A surface that sets greasy side chains beside charged ones asks two things of a binder: it must cover the hydrocarbon, and it must compensate any charge that it takes out of water. The site considered here, on a polymerase nucleotidyl transferase domain-containing protein from a Leptospiraceae bacterium, posed this problem with a partly hydrophobic helix that ran into an arginine-bearing loop and then a strand. The binder was a nanobody. All structures and binding outcomes described here were computed, and none was measured.

The target sequence was: MIPPFNTHPLVRQYNDIKKYFRKYETDLSRERIHEFREYARLIDLANMHVAFDITGSLNFGMTVDQSDVDVVLYVHCDDHGLTECTRDNCGKFRDIETQILQTLIRAYAARRHDLQIIDCVNLTLLGHELDRGNAEADIVLRFAFYRSICRSINAALLRPYHLKLQNNSQLVEDLKPHLFAVFDGLCNSSQHRLSMRKYQERLRAMDVAIPDSILTQIRNHLDDFADYDRNEEVLGRLHE

The starting nanobody was: EVQLVESGGGLVQAGGSLRLSCVASGITLKGKSLAWYRQPPGNERDWVATIIRDVTAEADSVKGRFTVSRDNAKNTLYLQMNSLEPEDTATYYCWDKSDDIWGQGTLVTVSS

The two are predicted to dock like this:
């Protein structure tokens, strides 16, 4: 499945840089992906189906012992109507999160990193909002964002929803301004800049000499937002 | 100054109970991954229990006897220890896993 927004420069830059880092994927990253794949399989045997989108260092294949593990959970839920799954209103989310954390806490007991489910996407609500073509629904925007840049575990569960998005050209066009604003915010964040630096350091620790072309791509990716902010500030000073 | 300070240890007879407290200062425990470890005399530190948000897990050797909990308003992590056995004798440490900060430890001695 090709993400519908991959022609956008920021999305393409993000994914090209990620592809380079993933050529040197760490053994720990592979193990973490395997663990989530096995967990999804075990839940499937219990006739409950989940998928994960992988974020952060794991998404880049650059996980080390100190790296946090941040994931997006996908689950079908209609226990509280067609509403977002939150820890406050959704027993299914809490029960799945508890099972994941209890299963993985023992594996991680001596390690510093944290495991966090940073978002729960209710596939039942998502399907409804995609069928309505609702570009104003936050869940649709979040799904489009994750589909643009995340690695997925049990992606087969997500395929029908990806197709609903991909095949709705008007929805894709309506989402572009919102998605670009989210990417602008991401690329301007200090956390994203720090992550790019950490991943470069990890490659260097593996004796990988990073080509100047890749360093330039990273710089341009980060500088597009810095240049915009710098230009806006200069223009403001000129009008004083 | 950031620190974790354990208290509540002491001498207790087998079958007894103790509640350990870990009070944080200079940091907020809300939202953190927190754990209890113990170090028996002459041995390495062993994992006892972990709390992440509202989710807890305990080592098999203490499951059903020990309960970890958190009071965010008091910025305190607790370990309730019931049905204590001589094998539970150890120095107990709290750990803010998120920030990699350890307390100084509190000694628990369980007599037969």
């Amino acid at each position: 499945m090709i993400p519908p927004f991959n022609t956008h420069p920021l999305v393409r830059q993000y994914n090209d840089i990620k592809k380079y880092f993933r050529k040197y994927e760490t053994d720990l990253s592979r193990e973490r992906i395997h663990e989530f794949r096995e967990y999804a399989r075990l839940i499937d045997l219990a006739n409950m189906h989940v998928a994960f989108d992988i974020t952060g260092s794991l998404n880049f294949g650059m996980t080390v012992d100190q790296s946090d593990v941040d994931v997006v959970l996908y689950v079908h839920c209609d226990d509280h109507g067609l509403t977002e799954c939150t820890r406050d209103n959704c027993g299914k989310f809490r029960d799945i999160e508890t099972q994941i954390l209890q299963t993985l806490i023992r594996a991680y007991a001596a390690r510093r990193h944290d495991l966090q489910i940073i978002d729960c996407v209710n596939l039942t609500l998502l399907g409804h909002e995609l069928d309505r073509g609702n570009a104003e629904a936050d869940i649709v925007l979040r799904f489009a964002f994750y589909r643009s840049i995340c690695r997925s575990i049990n992606a087969a569960l997500l395929r029908p929803y990806h197709l609903k998005l991909q095949n709705n050209s008007q929805l894709v066009e309506d989402l572009k301004p919102h998605l670009f604003a989210v990417f602008d915010g991401l690329c301007n964040s200090s956390q994203h800049r720090l992550s790019m630096r950490k991943y470069q350091e990890r490659l260097r620790a593996m004796d990988v000499a990073i080509p100047d072309s890749i360093l330039t791509q990273i710089r341009n990716h980060l500088d597009d937002f810095a240049d915009y902010d710098r230009n806006e500030e200069v223009l403001g000073r000129l009008h004083e | 100054e950031v620190q974790l300070v354990e208290s509540g240890g002491g001498l207790v007879q087998a079958g007894g109970s103790l509640r350990l407290s870990c009070v944080a200062s200079g940091i907020t425990l809300k939202g953190k991954s927190l754990a209890w470890y113990r170090q028996p005399p002459g041995n390495e530190r062993d994992w006892v229990a972990t709390i992440i948000r509202d989710v807890t897990a305990e080592a098999d050797s203490v499951k059903g006897r020990f309960t970890v909990s958190r009071d965010n308003a008091k910025n305190t992590l607790y370990l309730q220890m019931n049905s204590l056995e001589p094998e539970d004798t150890a120095t107990y440490y709290c750990w803010d896993k998120s920030d990699d900060i350890w307390g100084q430890g509190t000694l628990v001695t369980v007599s037969s």

At the outset, the binder's CDR2 and framework Trp47 covered the target helix around Leu101 and Ile105, while CDR3 met the target loop at Arg111 and Arg112. Each step edited the best design so far, called the parent, and was compared with it.

The first step, leucine 34 to glutamine on the binder, left predicted binding about level with the parent. Neither side chain at this CDR1 position made a lasting contact with the target, which may explain the indifference. The edit was not kept.

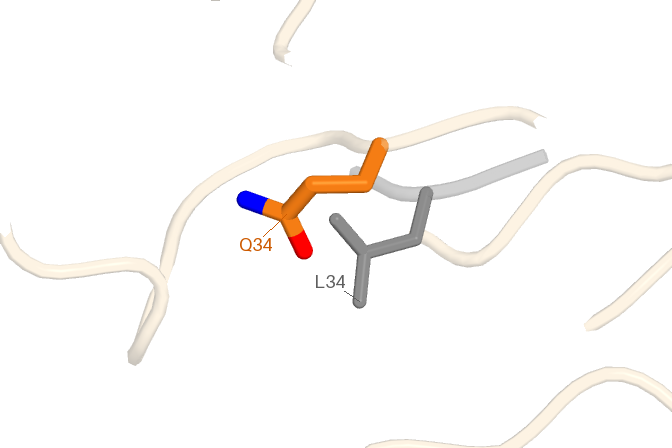
Leucine 34 to glutamine, with the old side chain in gray and the new in orange; target residues, blue in close-ups, are too distant to appear here. Here and below, any dashes link polar atoms that lie close in one sampled model; the description keeps to bonds found in a majority of the models.

Changing threonine 56 to leucine seemed to hurt predicted binding. In the parent, this CDR2 residue hydrogen-bonded through its backbone to target Gln102, whereas the variant could not be placed reliably on the target. Leucine offers the same backbone groups, so that contact alone did not explain the loss. Threonine stayed.

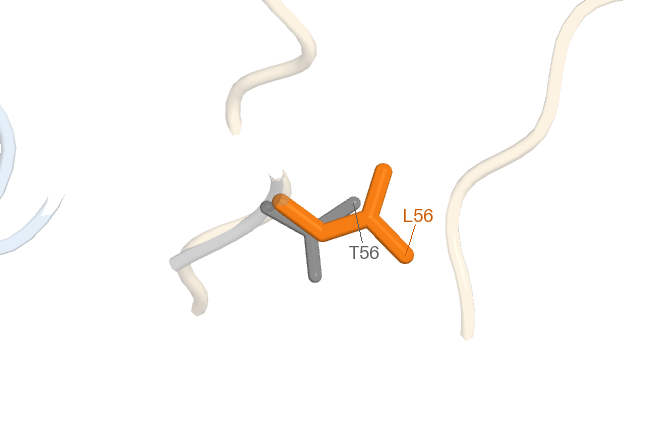
Threonine 56 to leucine, with no target residue near enough to be drawn.

Relative to the parent, lysine 97 to arginine was predicted to favor complex formation. The CDR3 lysine had hydrogen-bonded to the backbone of target Arg111 and rested against Arg112. Arginine bonded to the backbones of Arg111 and His113, engaged Arg112 through its own backbone, and formed a salt bridge with target Asp114. Its broad guanidinium group can donate hydrogen bonds in several directions, which probably suited this run of acceptors. Elsewhere, binder Ala57, Trp95 and Ser98 gained contacts with target Gln102, Ala110 and Arg112, respectively. This variant became the parent.

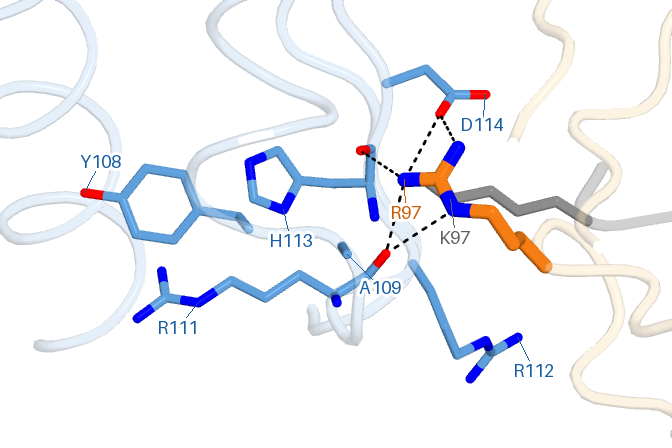
Lysine 97 to arginine, beside target Arg111, Arg112, His113 and Asp114.

With serine 33 to valine and arginine 53 to histidine together, computed binding fell far below the parent's. Ser33 in CDR1 had hydrogen-bonded to target Asp114, while Arg53 in CDR2 had paired with target Glu97 and bonded to the backbone of Leu115. No dependable complex emerged, and both edits were dropped. Valine lacks a hydroxyl, and histidine is shorter than arginine and mostly neutral, so either could have been responsible.

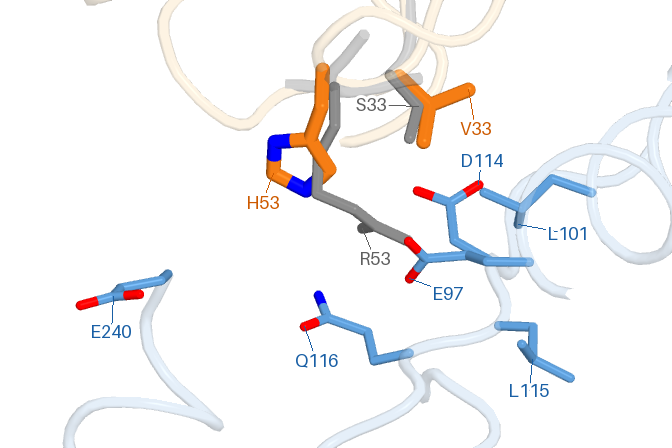
Serine 33 to valine and arginine 53 to histidine, overlaid on the parent's pose near target Glu97, Asp114 and Leu115.

Aspartate 100 to glutamine appeared to hurt modelled binding severely and was discarded. The CDR3 aspartate had lain against target Arg112, and the variant's placement was uncertain. A negative charge may have eased the approach to this positive loop, although the edit also lengthened the side chain.

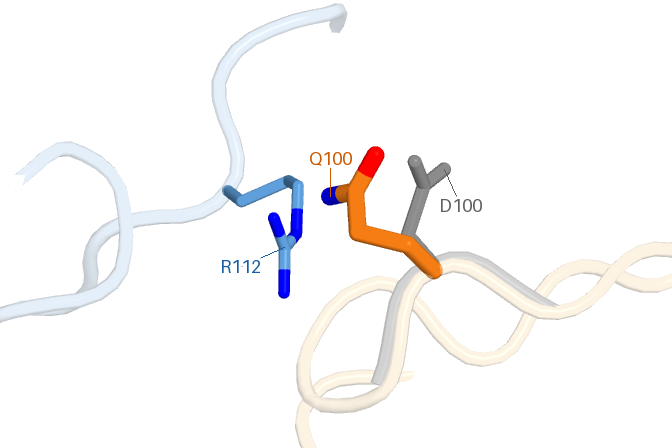
Aspartate 100 to glutamine, overlaid on the parent's pose beside target Arg112.

Compared with the parent, aspartate 99 to serine was expected to disfavor the complex. This CDR3 aspartate had only grazed target Arg112, and serine made no persistent contact. Its neighbors shifted, however: binder Ser98 and Asp100 lost contacts with Arg112, and binder Arg97 gave up its bond to the Arg111 backbone while gaining interactions with target Asp68, Arg112 and His113. The cost was therefore plausibly indirect, and aspartate was retained.

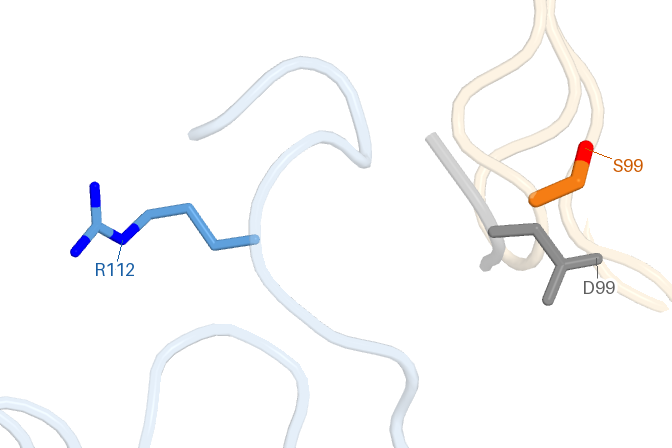
Aspartate 99 to serine, near target Arg112.

Serine 33 to histidine sent predicted binding sharply down. Where the parent had a hydrogen bond to target Asp114, the variant had no well-defined bound arrangement. The rigid imidazole ring may have fitted poorly in the space used by the hydroxyl. The parent was unchanged.

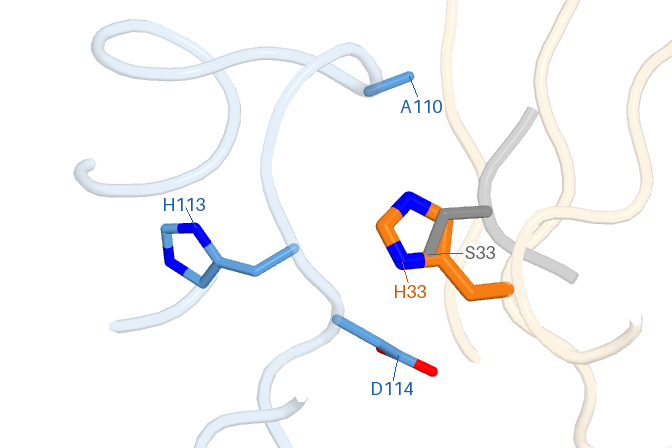
Serine 33 to histidine, with target Ala110, His113 and Asp114.

Pairing arginine 53 to serine with arginine 97 to glutamate seemed to do great harm to computed binding. The arginines had formed salt bridges with target Glu97 and Asp114, respectively, and the variant could not be positioned with confidence. Removing one positive charge and reversing the other probably spoiled both pairings, though their shares could not be separated. Neither edit was kept.

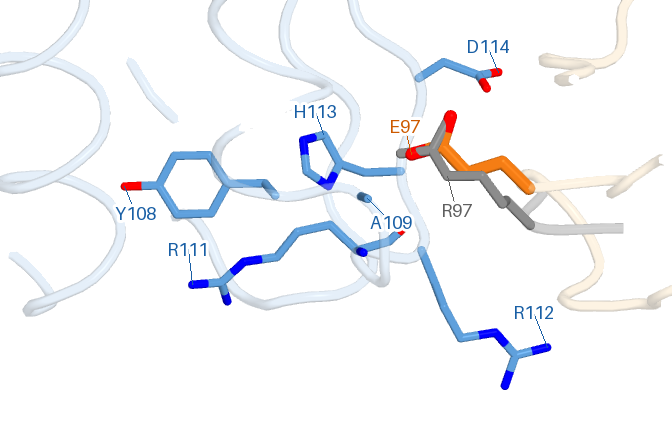
Arginine 97 to glutamate, beside the target segment from Tyr108 to Asp114.

Against the parent, glycine 31 to methionine with serine 33 to glutamate was predicted to favor complex formation strongly. Position 31 in CDR1 had no stable target contact before or after. Glu33 exchanged serine's hydrogen bond to Asp114 for a salt bridge with target Arg111. That pairing may have outweighed the like charges now close together, binder Glu33 near Asp114 and binder Arg97 near Arg111. Binder Tyr37 and Arg53 also lost hydrogen bonds to the target backbone, and Ile52 loosened from target Ile105. Neither edit was tested alone, so the gain belonged to the pair, which was carried forward.

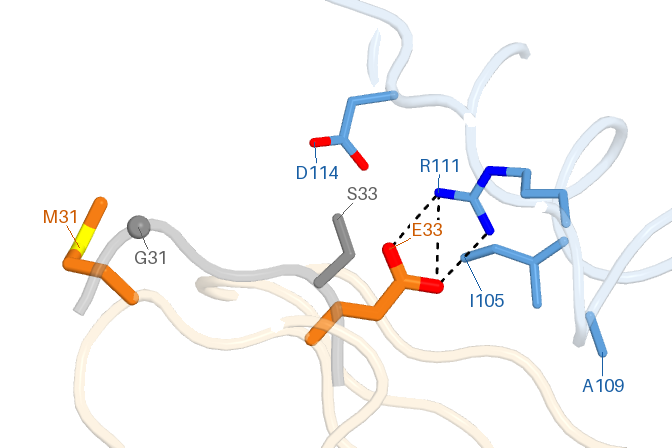
Glycine 31 to methionine and serine 33 to glutamate, with target Ile105, Ala109, Arg111 and Asp114.

Isoleucine 52 to leucine raised modelled binding above that of the new parent. The CDR2 isoleucine had only brushed target Leu101 and Ile105, whereas leucine settled against Leu101. Moving the branch one carbon outward apparently improved the fit to the helix without adding bulk. Leu52 joined the parent.

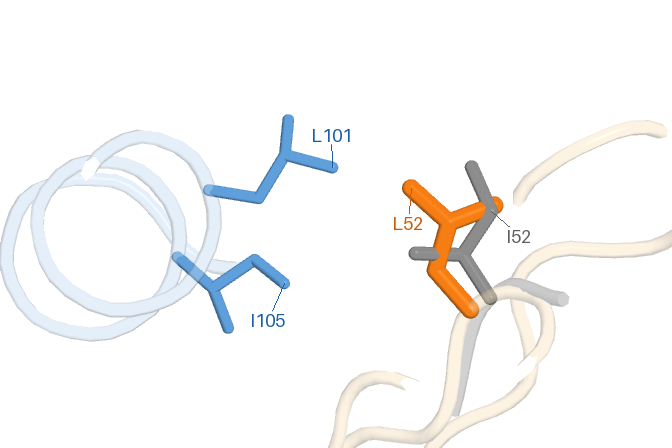
Isoleucine 52 to leucine, beside target Leu101 and Ile105.

Arginine 53 to leucine appeared to weaken predicted binding greatly and was rejected. Arginine had paired with target Glu97 despite lying near target Arg87, while leucine found no regular partner. The salt bridge seemed to be worth more than any relief from repulsion.

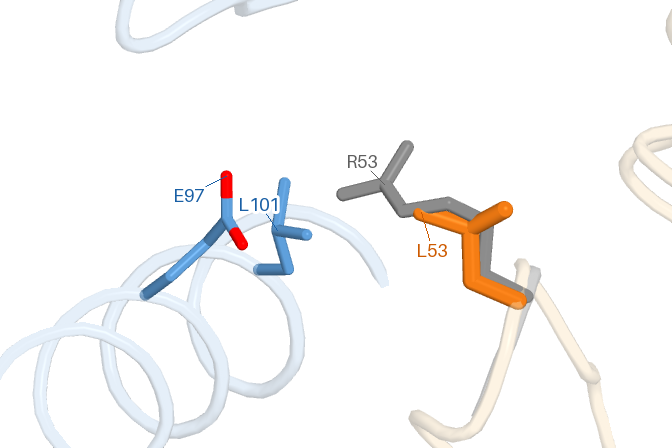
Arginine 53 to leucine, near target Glu97 and Leu101.

Relative to the parent, arginine 97 to tyrosine was computed to disfavor the complex heavily. Arginine had lain along target Arg111, bonded to its backbone and paired with Asp114; with tyrosine, no reliable binding geometry was found. A neutral ring presumably could not replace that flexible, charged donor, and Arg97 remained.

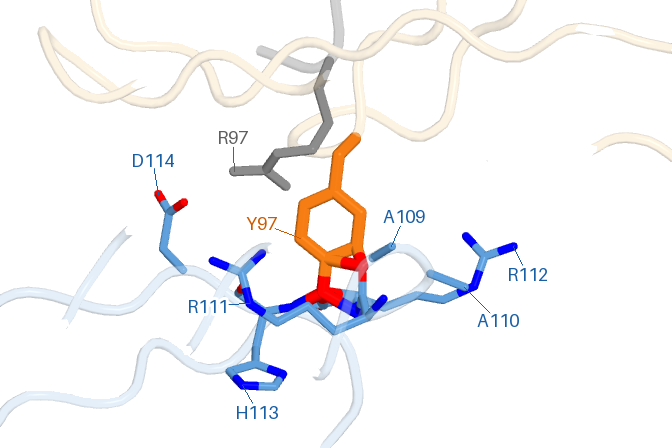
Arginine 97 to tyrosine, with target Arg111, Arg112, His113 and Asp114.

Alanine 57 to tryptophan brought expected binding far below the parent's. The CDR2 methyl group had nestled against target Gln102 and Ile105, and the variant lacked a convincing placement. An indole was probably too large for so close an approach to the helix. Alanine was kept.

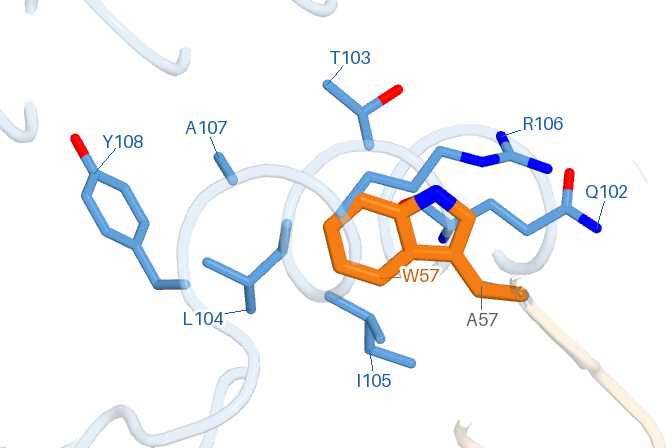
Alanine 57 to tryptophan, overlaid on the parent's pose near target Gln102, Ile105 and Arg106.

Leucine 52 to glycine combined with arginine 97 to tyrosine seemed very damaging to predicted binding. The edits removed side chains that had engaged target Leu101, Arg111 and Asp114, left the complex ill-defined, and were dropped. Because tyrosine alone had already caused a large loss, the effect of glycine could not be judged.

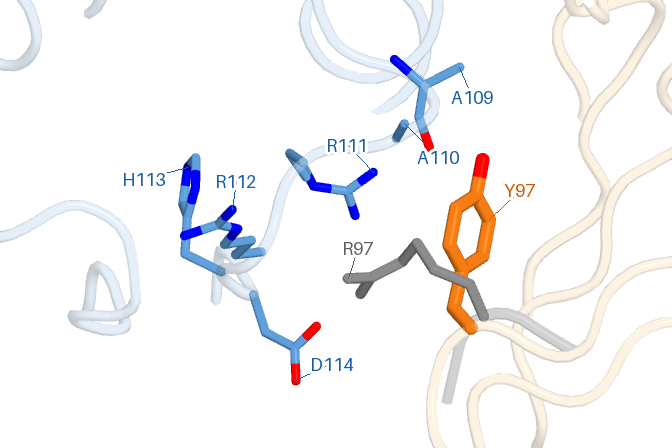
Arginine 97 to tyrosine in the double variant, overlaid on the parent's pose beside target Ala109 through Asp114.

Compared with the parent, glutamate 33 to glutamine with arginine 53 to asparagine was predicted to disfavor association strongly. Neutral amides replaced the charged partners of target Arg111 and Glu97, and no trustworthy pose resulted. Hydrogen-bonding capacity apparently did not suffice at one or both positions, and the parent stood.

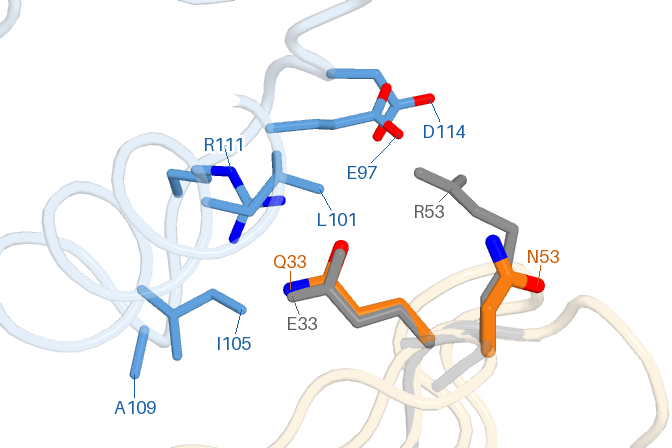
Glutamate 33 to glutamine and arginine 53 to asparagine, overlaid on the parent's pose with target Glu97, Arg111 and Asp114.

Arginine 53 to aspartate drove computed binding steeply down and was not adopted. A short acid replaced the salt-bridge partner of target Glu97, and the variant's position became uncertain. Repulsion may have contributed, but the large loss with neutral leucine suggested that losing arginine was itself costly.

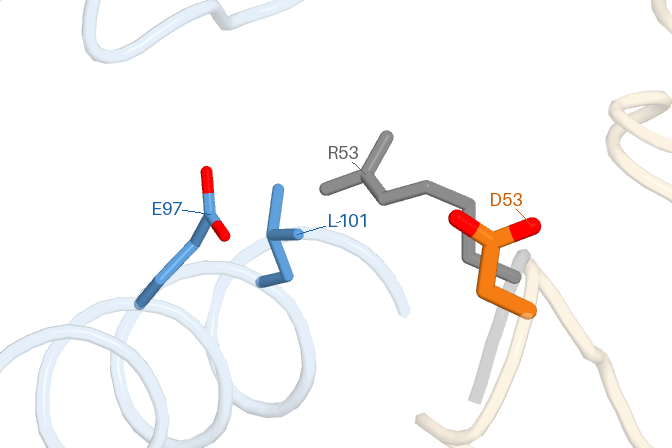
Arginine 53 to aspartate, near target Glu97 and Leu101.

The best design overall carried Met31, Glu33, Leu52 and Arg97. It was predicted to bind far better than the starting nanobody, through a confidently modelled interface.

Its sequence was: EVQLVESGGGLVQAGGSLRLSCVASGITLKMKELAWYRQPPGNERDWVATILRDVTAEADSVKGRFTVSRDNAKNTLYLQMNSLEPEDTATYYCWDRSDDIWGQGTLVTVSS

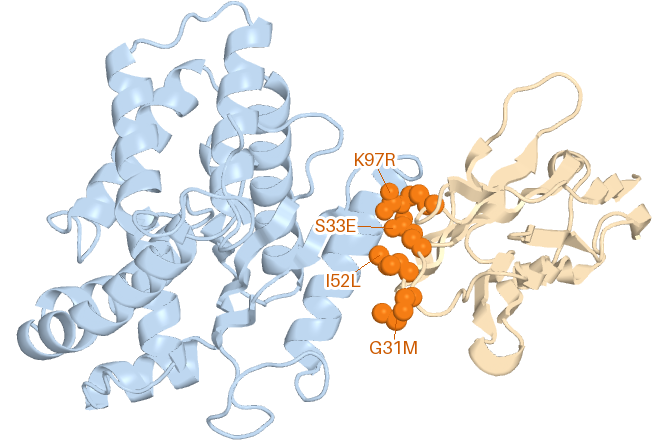
The whole final complex, with the target in pale blue, the binder in pale orange and the side chains that differ from the start as orange spheres.

Taken together, the predictions favored a close-fitting hydrophobic center flanked by matched charges. On the target helix, binder Trp47, Thr50, Leu52, Val55 and Ala57 covered the patch around Leu101 and Ile105, with leucine preferred to isoleucine at 52 and small alanine to tryptophan at 57. Around it, they favored arginine at binder position 53 for target Glu97, and arginine at 97 for target Asp114 and the loop backbone. Glutamate at 33 paired with target Arg111, although its benefit was seen only alongside Met31. The predictions argued against neutralizing or reversing either arginine, histidine at 33, leucine at 56 and bulk at 57. They also favored keeping the binder's Asp99 and Asp100 in the parent where these were tested, even though neither held a steady target contact in the final model.